# Interface mutations in a minibinder against a glutaredoxin domain-containing protein

## The starting design

The starting design was a 94-residue helical minibinder that lay against its target, a glutaredoxin domain-containing protein, through its second and third helices.

Target sequence: MSETIIYTTATCPYCVRAKEILKEQGVTFREVLKGQPGFETKEQLQESIGAVVHTVPQIVLNGTYIGGCDKLAAHYGVPVWPQKG

Starting binder sequence: SKRRMINFLNDKVDEFMEEERKKFSPELFRDIKNILKDKIRIAVEQGASEKVMEEMLRGAMQQILALEEDEKTKKAIRKIVDKLVDAVREYLHN

Computed backbone of the complex, before any changes:
Amino acid sequence: MSETIIYTTATCPYCVRAKEILKEQGVTFREVLKGQPGFETKEQLQESIGAVVHTVPQIVLNGTYIGGCDKLAAHYGVPVWPQKG
Amino acid sequence: SKRRMINFLNDKVDEFMEEERKKFSPELFRDIKNILKDKIRIAVEQGASEKVMEEMLRGAMQQILALEEDEKTKKAIRKIVDKLVDAVREYLHN
């Protein structure tokens, strides 16, 4: 089974939201925090995902790089930010 | 309308980014502009309140600043986002 990976920083609200979406969809994932192998620098992150990027989080879904939190939310048809209510 | 708000804010992104163009490489300029416009579209389409829109814009700033290393570029991004937050407030006040 192809692996799902999320590249994050510790305090990023969109990173938290992206992990929530994956959990809600029942998707098992590995988290790579900034500073860990695969994400020690911006350049290493870009090499890991095969794309030029400027934000966190970045998601490889089942072996395919799909983009950030906005793309993940769109993929599953859920809002990026749940509305207060 | 949601379309009118998106158009207004996209025009502001273009204006504020152009004011800081020299602080960006051409590729970064285009990419950051598109990132901000995508965040605005998603927030407005989801019916985000003023407070949530401000939080989404500042969150986008933090997403970018987490990877950007050049201090002149970082300062420009903070300035652009501050102006966008002000633009959201002005649009919704009027």

All structures and effects on binding described here were computed, and are plausible estimates rather than measurements.

On binder helix 2, L28 and D31 met target H54, I35 rested on target T55, and K39 formed a salt bridge with target D70. Binder I42 and Q46 extended the contact toward the target's C-terminal tail. On binder helix 3, M56 lay between target Y14 and W81, Q63 hydrogen-bonded to the backbone of target V56, and L67 sat among target F39, K42, L45 and V53 to V56.

Each variant was built from, and compared with, the best design up to that point, called the incumbent. Mutations always refer to the binder.

## Contacts around target W81, H54 and T55

Predicted engagement of the target by the V52→T variant was essentially unchanged. Valine at this helix 3 position had no stable target contact, whereas threonine, similar in shape but more polar, packed against target W81. The added contact brought no evident benefit, and the starting design remained the incumbent.

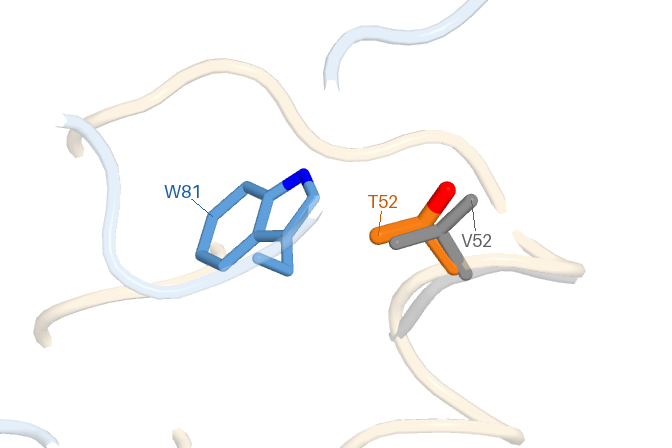
V52→T beside target W81, with the old side chain in gray, the new one in orange and target residues in blue. Only one of the repeated predictions is pictured each time, with dashes for its possible hydrogen bonds; the text counts only contacts that most of the models share.

For L28→Q + D31→E + M56→F, the predicted outcome was no appreciable change in affinity. Binder Q28 and E31 still touched target H54, and although position 31 lost its hydrogen bond to that histidine, binder E27 gained one. Binder F56 stayed on target W81 but lost the backbone hydrogen bond to target Y14. Gains and losses may have offset each other, and the mutations were not kept.

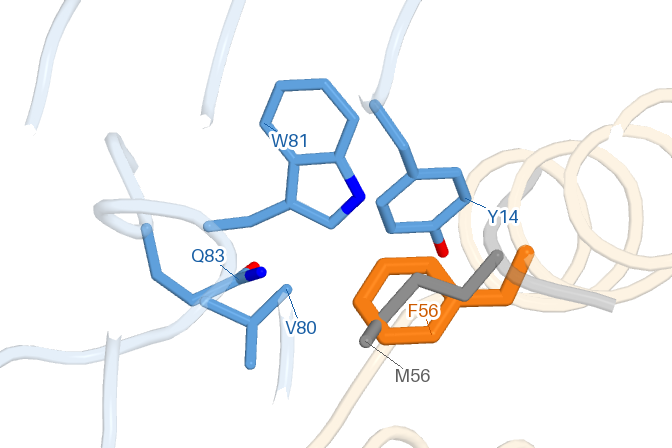
M56→F with target Y14, V80, W81 and Q83.

Modelled binding improved with I35→E, which became the incumbent. Both side chains packed on target T55, so the contacts did not explain the gain. A polar residue may simply have been more at home beside the threonine hydroxyl than a branched hydrocarbon.

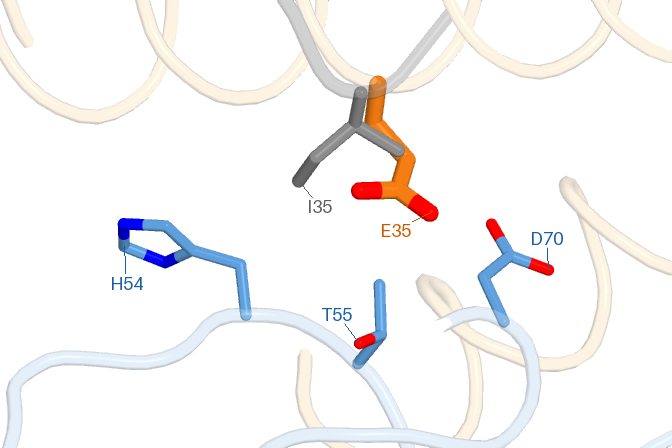
I35→E with target H54, T55 and D70.

## Binder helix 3 and its neighbors

Predicted engagement waned with Q63→E, and the incumbent stood. Glutamate preserved the packing on target Y14, T55 and V56 and the backbone-to-backbone hydrogen bond with V56. It lost the side-chain bond to that same backbone, as might be expected when an amide that can donate a hydrogen bond becomes a carboxylate that cannot. In this background, that loss apparently went uncompensated.

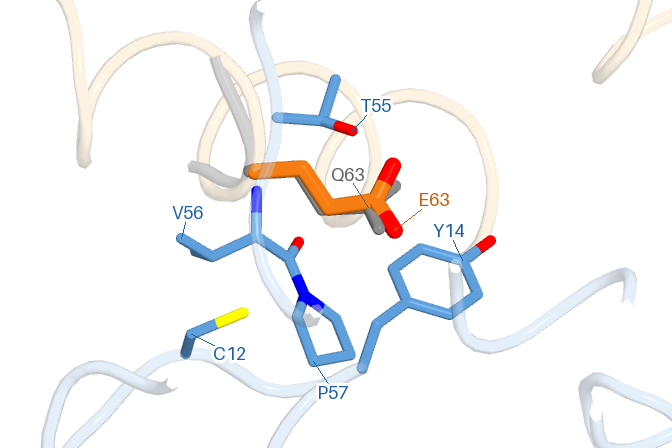
Q63→E with target C12, Y14, T55, V56 and P57.

V52→T + A66→G gave a predicted gain of affinity, and both mutations were carried forward. Position 52 now lay against target Q83, whether valine or threonine. Binder G66 gave up alanine's contact with target T9 but kept the backbone hydrogen bond to target K34. Since V52→T had been neutral earlier, glycine was the likelier contributor, perhaps by easing the fit near the end of helix 3, although it was never tested alone.

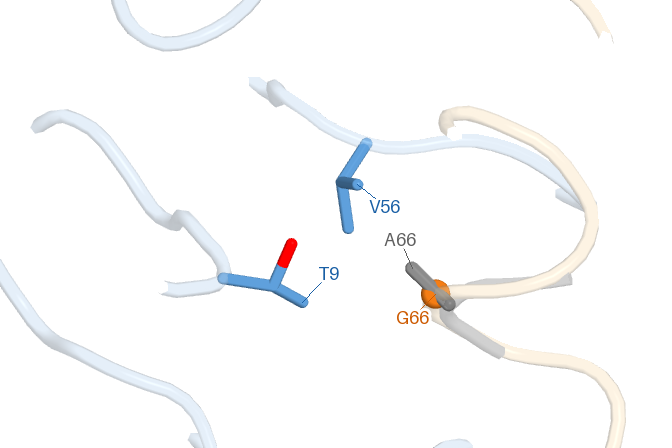
A66→G with target T9 and V56.

Computed binding worsened sharply with E35→F + T52→E + Q62→H, and the variant was discarded. Binder F35 and H62 retained their positions' contacts with target T55 and P13, respectively, while E52 only grazed target Q83. Elsewhere, binder K39 and M56 lost their interactions with target Y14, and binder Q63 left target C12. This suggested a shift in the whole binding face, which could not be assigned to any one mutation.

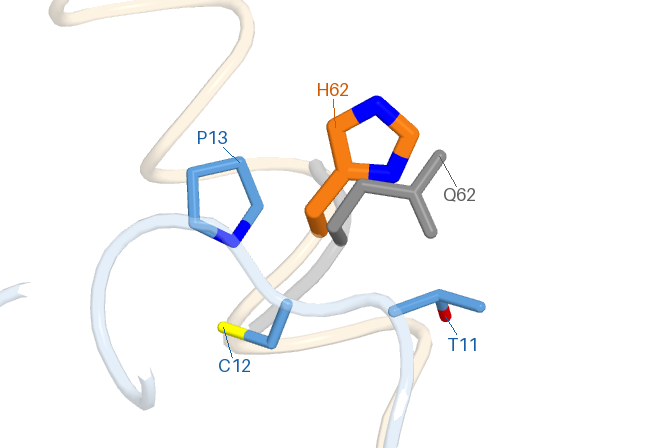
Q62→H with target T11, C12 and P13.

The L67→I variant was predicted to engage the target more weakly and was set aside. Isoleucine still touched target L45, V53, H54 and T55, but it lost F39 and V56 and met K42 instead. A new hydrogen bond from binder E69 to the backbone of target K42 did not make up the difference. Leucine branches farther from the backbone, which probably let it fill this largely hydrophobic pocket better.

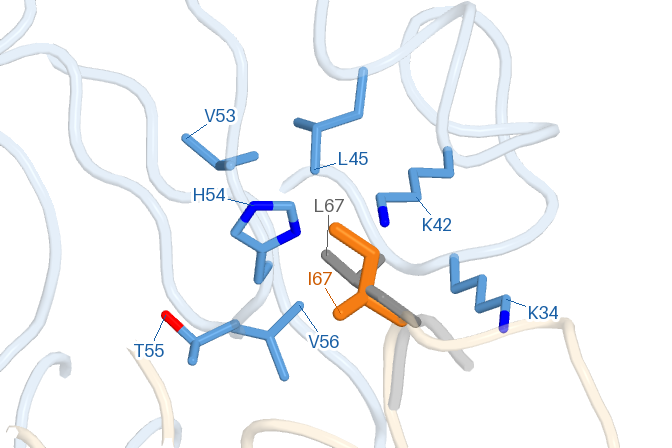
L67→I with target K34, K42, L45 and V53 to V56.

For M56→S + Q63→H + L67→M, the predicted outcome was a large loss of affinity. The model could not place this variant on the target with confidence, so its contacts could not be interpreted. The original residues had together spanned the interface from target W81, across Y14 and V56, to the pocket at F39. Replacing them all presumably removed too much support, and the incumbent was retained.

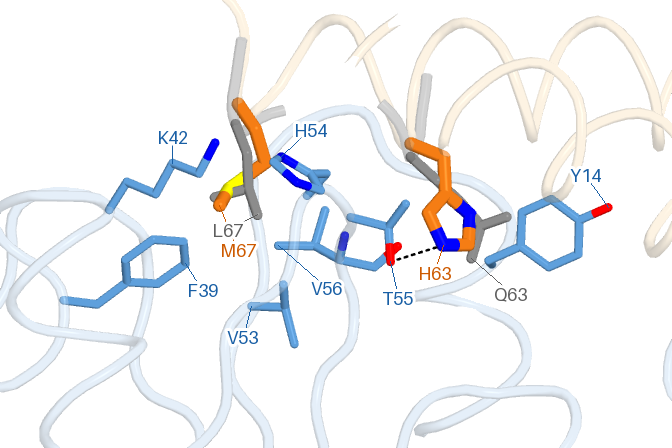
L67→M and Q63→H with target Y14, F39, K42 and V53 to V56.

Binding was predicted to worsen with E55→F, which was not adopted. Binder E55 had made only glancing contact with target W81, and phenylalanine packed against it. The extra aromatic contact thus did not help, possibly because a position near the positively charged target K84 was better served by an acid.

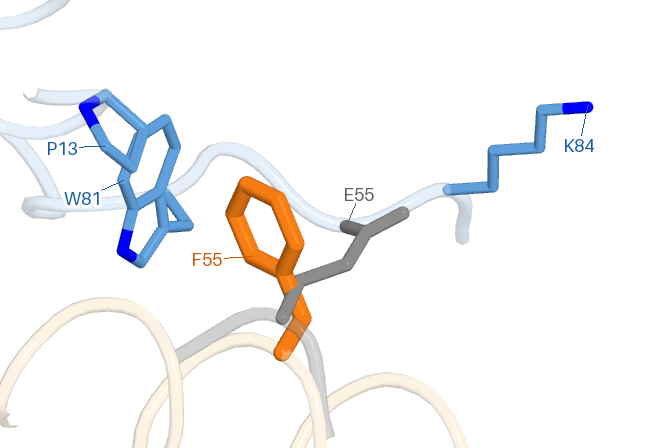
E55→F with target P13, W81 and K84.

Modelled engagement fell steeply with Q63→R, leaving the incumbent in place. Arginine kept the backbone-to-backbone bond with target V56 but lost the side-chain bond, along with the packing on target C12 and V56. Binder M56 also lost its hydrogen bond to target Y14. The long, positively charged side chain seemed to fit poorly enough to disturb neighboring contacts.

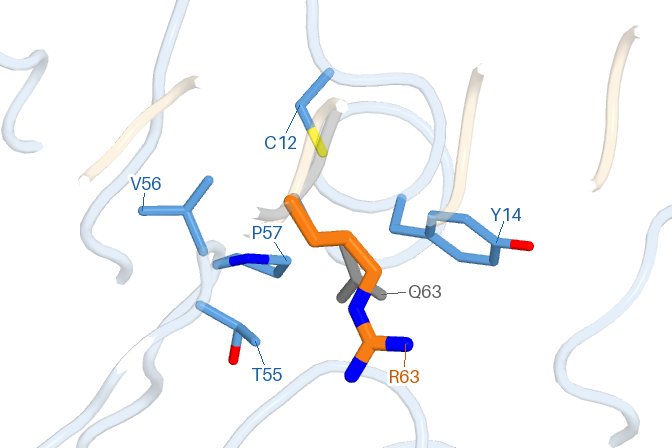
Q63→R with target C12, Y14, T55, V56 and P57.

Q63→N produced a predicted loss of affinity, milder than that with arginine, and was also dropped. Asparagine preserved the hydrogen bonding to target V56, and binder Q46 gained a backbone bond to target Q83. Being one methylene shorter than glutamine, however, asparagine no longer packed on target C12 or T55. Side-chain length therefore appeared to matter even when the hydrogen bonds survived.

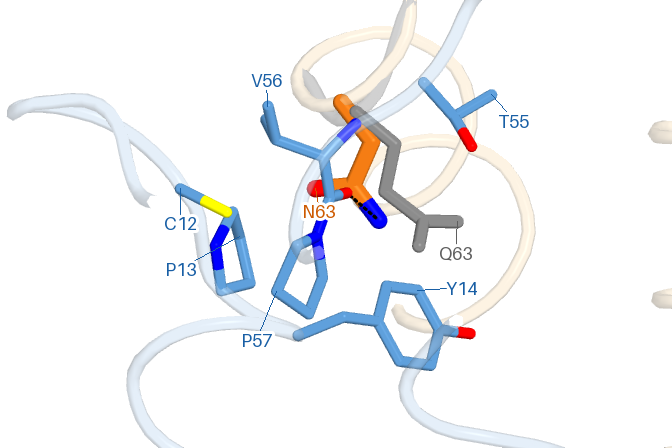
Q63→N with target C12, P13, Y14, T55, V56 and P57.

## The faces bordering target Y14 and H54

Computed binding worsened greatly with I42→F, and the mutation was rejected. Isoleucine on helix 2 had packed against target V80, whereas phenylalanine found no stable target contact. Binder K39 and M56 again lost their hold on target Y14, and binder Q63 lost target C12. The rigid ring may have been too bulky to sit here without displacing the helices.

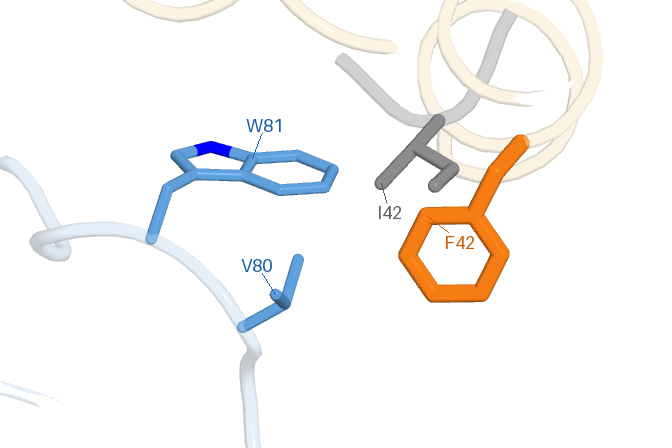
I42→F with target V80 and W81.

Predicted engagement by the M56→W variant waned markedly, so methionine stayed. Tryptophan packed on both target Y14 and W81, but the backbone hydrogen bond to Y14 disappeared. Phenylalanine had lost that bond too, in a combination that was neutral overall, so the bond alone was unlikely to explain the result. More plausibly, the larger indole crowded the space between the target's aromatic rings.

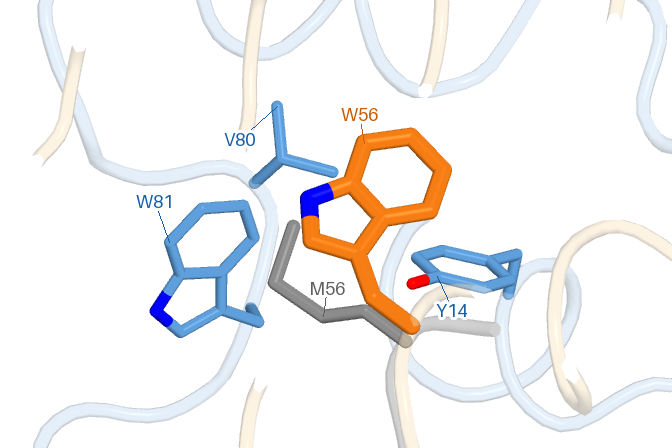
M56→W with target Y14, V80 and W81.

For E27→P + K33→S + E35→H, the predicted outcome was a gain of affinity, and the variant became the incumbent. Binder P27, like the glutamate before it, only brushed target H54, and position 33 had no stable target contact in either form. Binder H35 maintained the packing on target T55, while binder Q46 gained a backbone hydrogen bond to target Q83. Proline near the start of helix 2 might have steadied that helix, and the removal of acidic residues might have helped, but the contributions were not separated.

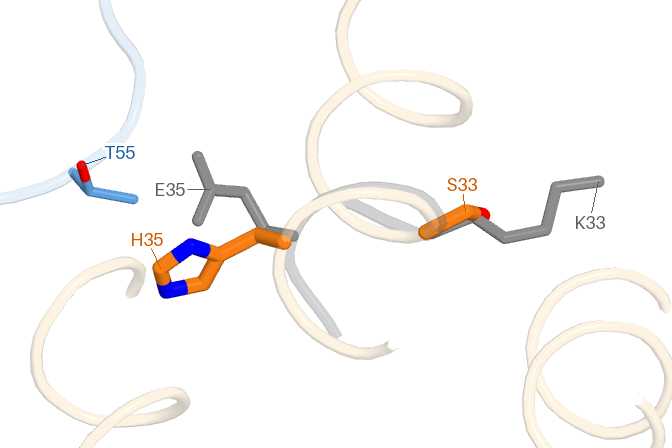
E35→H and K33→S, shown with target T55.

Modelled binding worsened with I64→K, which was not carried forward. Isoleucine had lain lightly against target H54 and T55, and lysine formed a hydrogen bond to the backbone of H54. Binder Q62 also gained contacts with target T11 and C12, and binder L67 with target K42. On helix 2, however, L28 lost its packing and D31 its hydrogen bond at target H54, and H35 left target T55. The gains on helix 3 seemed to come at the expense of helix 2.

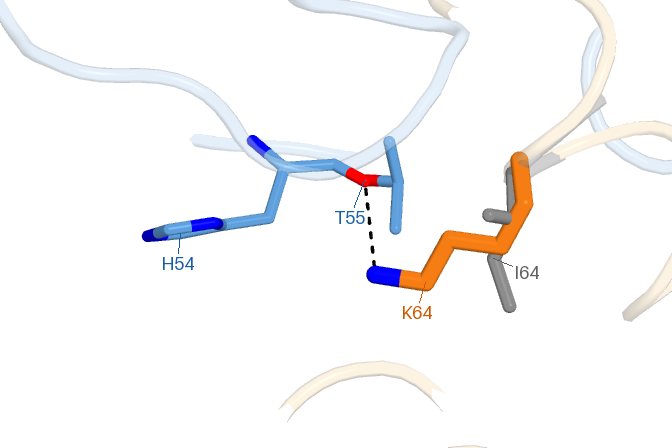
I64→K with target H54 and T55.

Engagement by the L28→Y + H35→D variant was predicted to be far weaker, and the incumbent stood. Binder Y28 still packed on target H54, but D35 lost target T55 and placed a negative charge near target D70. Farther along helix 2, I42 lost target V80, and Q46 lost its hydrogen bonds to target W81 and Q83. Repulsion was a plausible cause, though the tyrosine could not be excluded. Glutamate had been favorable at position 35, so any penalty probably depended on where the shorter aspartate held its charge.

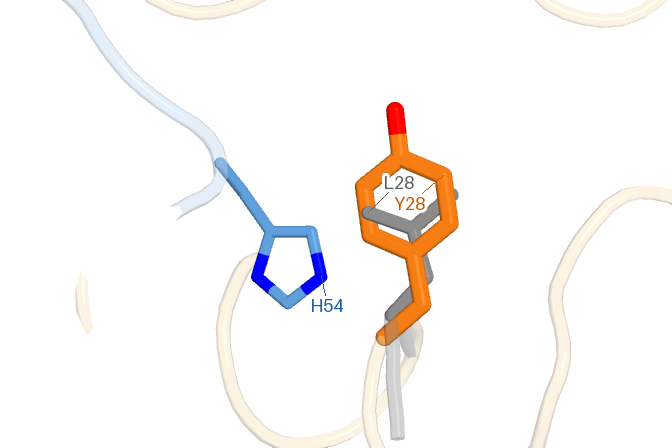
L28→Y with target H54.

## The target's C-terminal tail and V56 backbone

H35→L + Q46→Y gave a predicted loss of affinity and was discarded. Binder L35 made only marginal contact with target T55. Binder Q46 had hydrogen-bonded to the backbone of target W81 and, through its own backbone, to target Q83, whereas tyrosine held no stable contact. Binder S49 and E55 also lost their bonds to target Q83 and W81, respectively, despite new packing by binder Q62 on target C12 and binder L67 on target K42. Loosening of the tail was a likely explanation, although neither mutation was isolated.

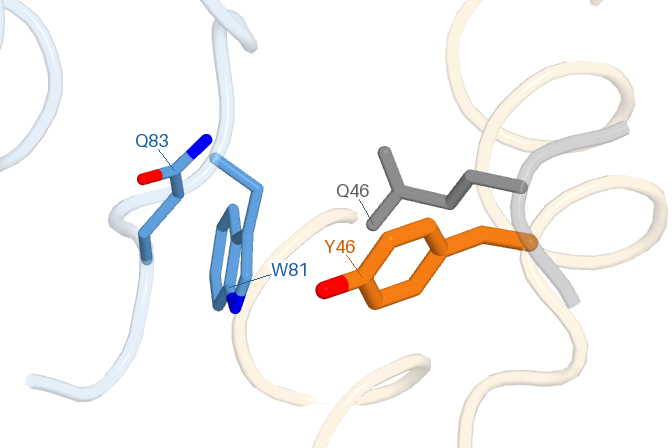
Q46→Y with target W81 and Q83.

Predicted binding improved when Q63→E was applied to this later incumbent, and the mutation was kept. As before, glutamate retained the packing on target Y14, T55 and V56 and the backbone-to-backbone bond, but lost the side-chain bond. It also left target C12 and lay near the like-charged target D70, so the contacts offered no explanation for the gain. The binder had since acquired P27, S33, H35, T52 and G66. Removing the acids at positions 27 and 35 may have made a new negative charge easier to accommodate, but this was not tested directly.

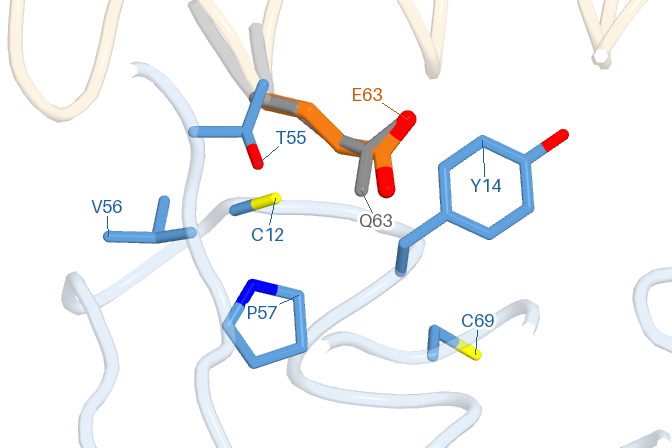
Q63→E with target C12, Y14, T55, V56, P57 and C69.

Computed engagement dropped sharply with E55→K, which was rejected. In the incumbent, binder E55 hydrogen-bonded to target W81 and formed a salt bridge with target K84. Lysine did neither, and the hydrogen bonds from binder Q46, G47 and M56 to target W81, Q83 and Y14, respectively, were lost as well. Together with the phenylalanine result, this suggested that the carboxylate helped secure the tail.

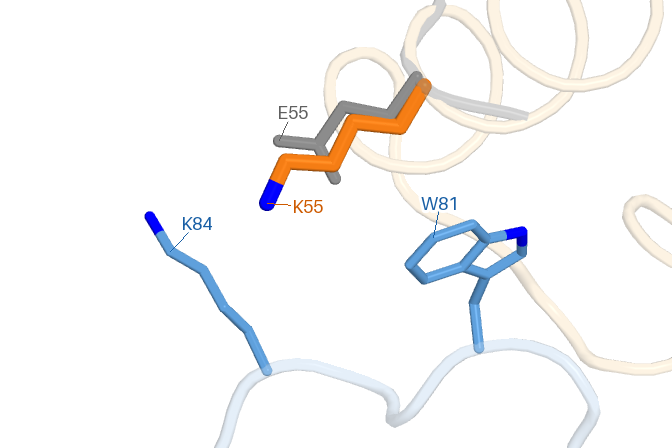
E55→K with target W81 and K84.

## The final design and what the target favors

The best design carried E27→P + K33→S + I35→H + V52→T + Q63→E + A66→G. It was predicted to bind far better than the starting design, and its interface was modelled with confidence.

Final binder sequence: SKRRMINFLNDKVDEFMEEERKKFSPPLFRDISNHLKDKIRIAVEQGASEKTMEEMLRGAMQEILGLEEDEKTKKAIRKIVDKLVDAVREYLHN

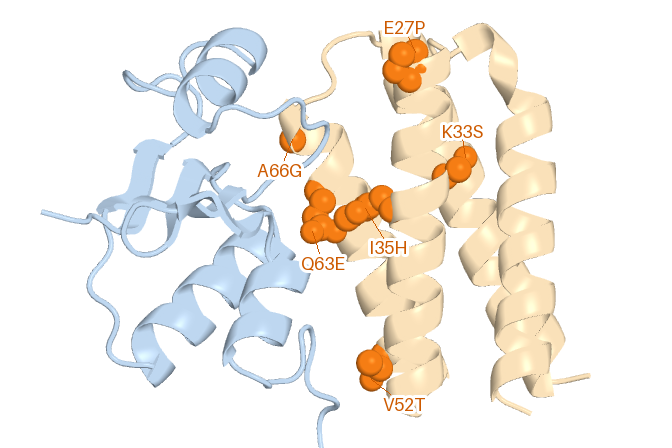
The final complex, with the target in pale blue, the binder in pale orange and side chains that differ from the starting design as orange spheres.

At the core of the interface, the predictions favored leucine at binder position 67 for the pocket formed by target F39, L45 and V53 to V56, and flexible methionine at 56 between target Y14 and W81. Binder position 63, whose backbone paired with target V56, called for a side chain of glutamine's length, with glutamate preferred only in the later background. Glycine at 66 accompanied an improvement and preserved the backbone bond to target K34.

Along binder helix 2, the favored arrangement had L28 and D31 on target H54, a polar residue such as histidine or glutamate at 35 on target T55, and K39 paired with target D70, although that lysine was never varied. The target's tail, from W81 to K84, was held mainly by polar contacts from binder Q46, the backbone of G47 and S49, and an acid at 55.

The predictions argued against tryptophan at binder position 56, phenylalanine at 42 or 55, isoleucine at 67, asparagine at 63, and positive charge at 55, 63 or 64. Aspartate at 35 and tyrosine at 46 were suspect, but were seen only in combinations. Overall, they favored side chains that fitted while leaving the contacts with target Y14, H54 and the tail intact, over those that added a local contact at their neighbors' expense.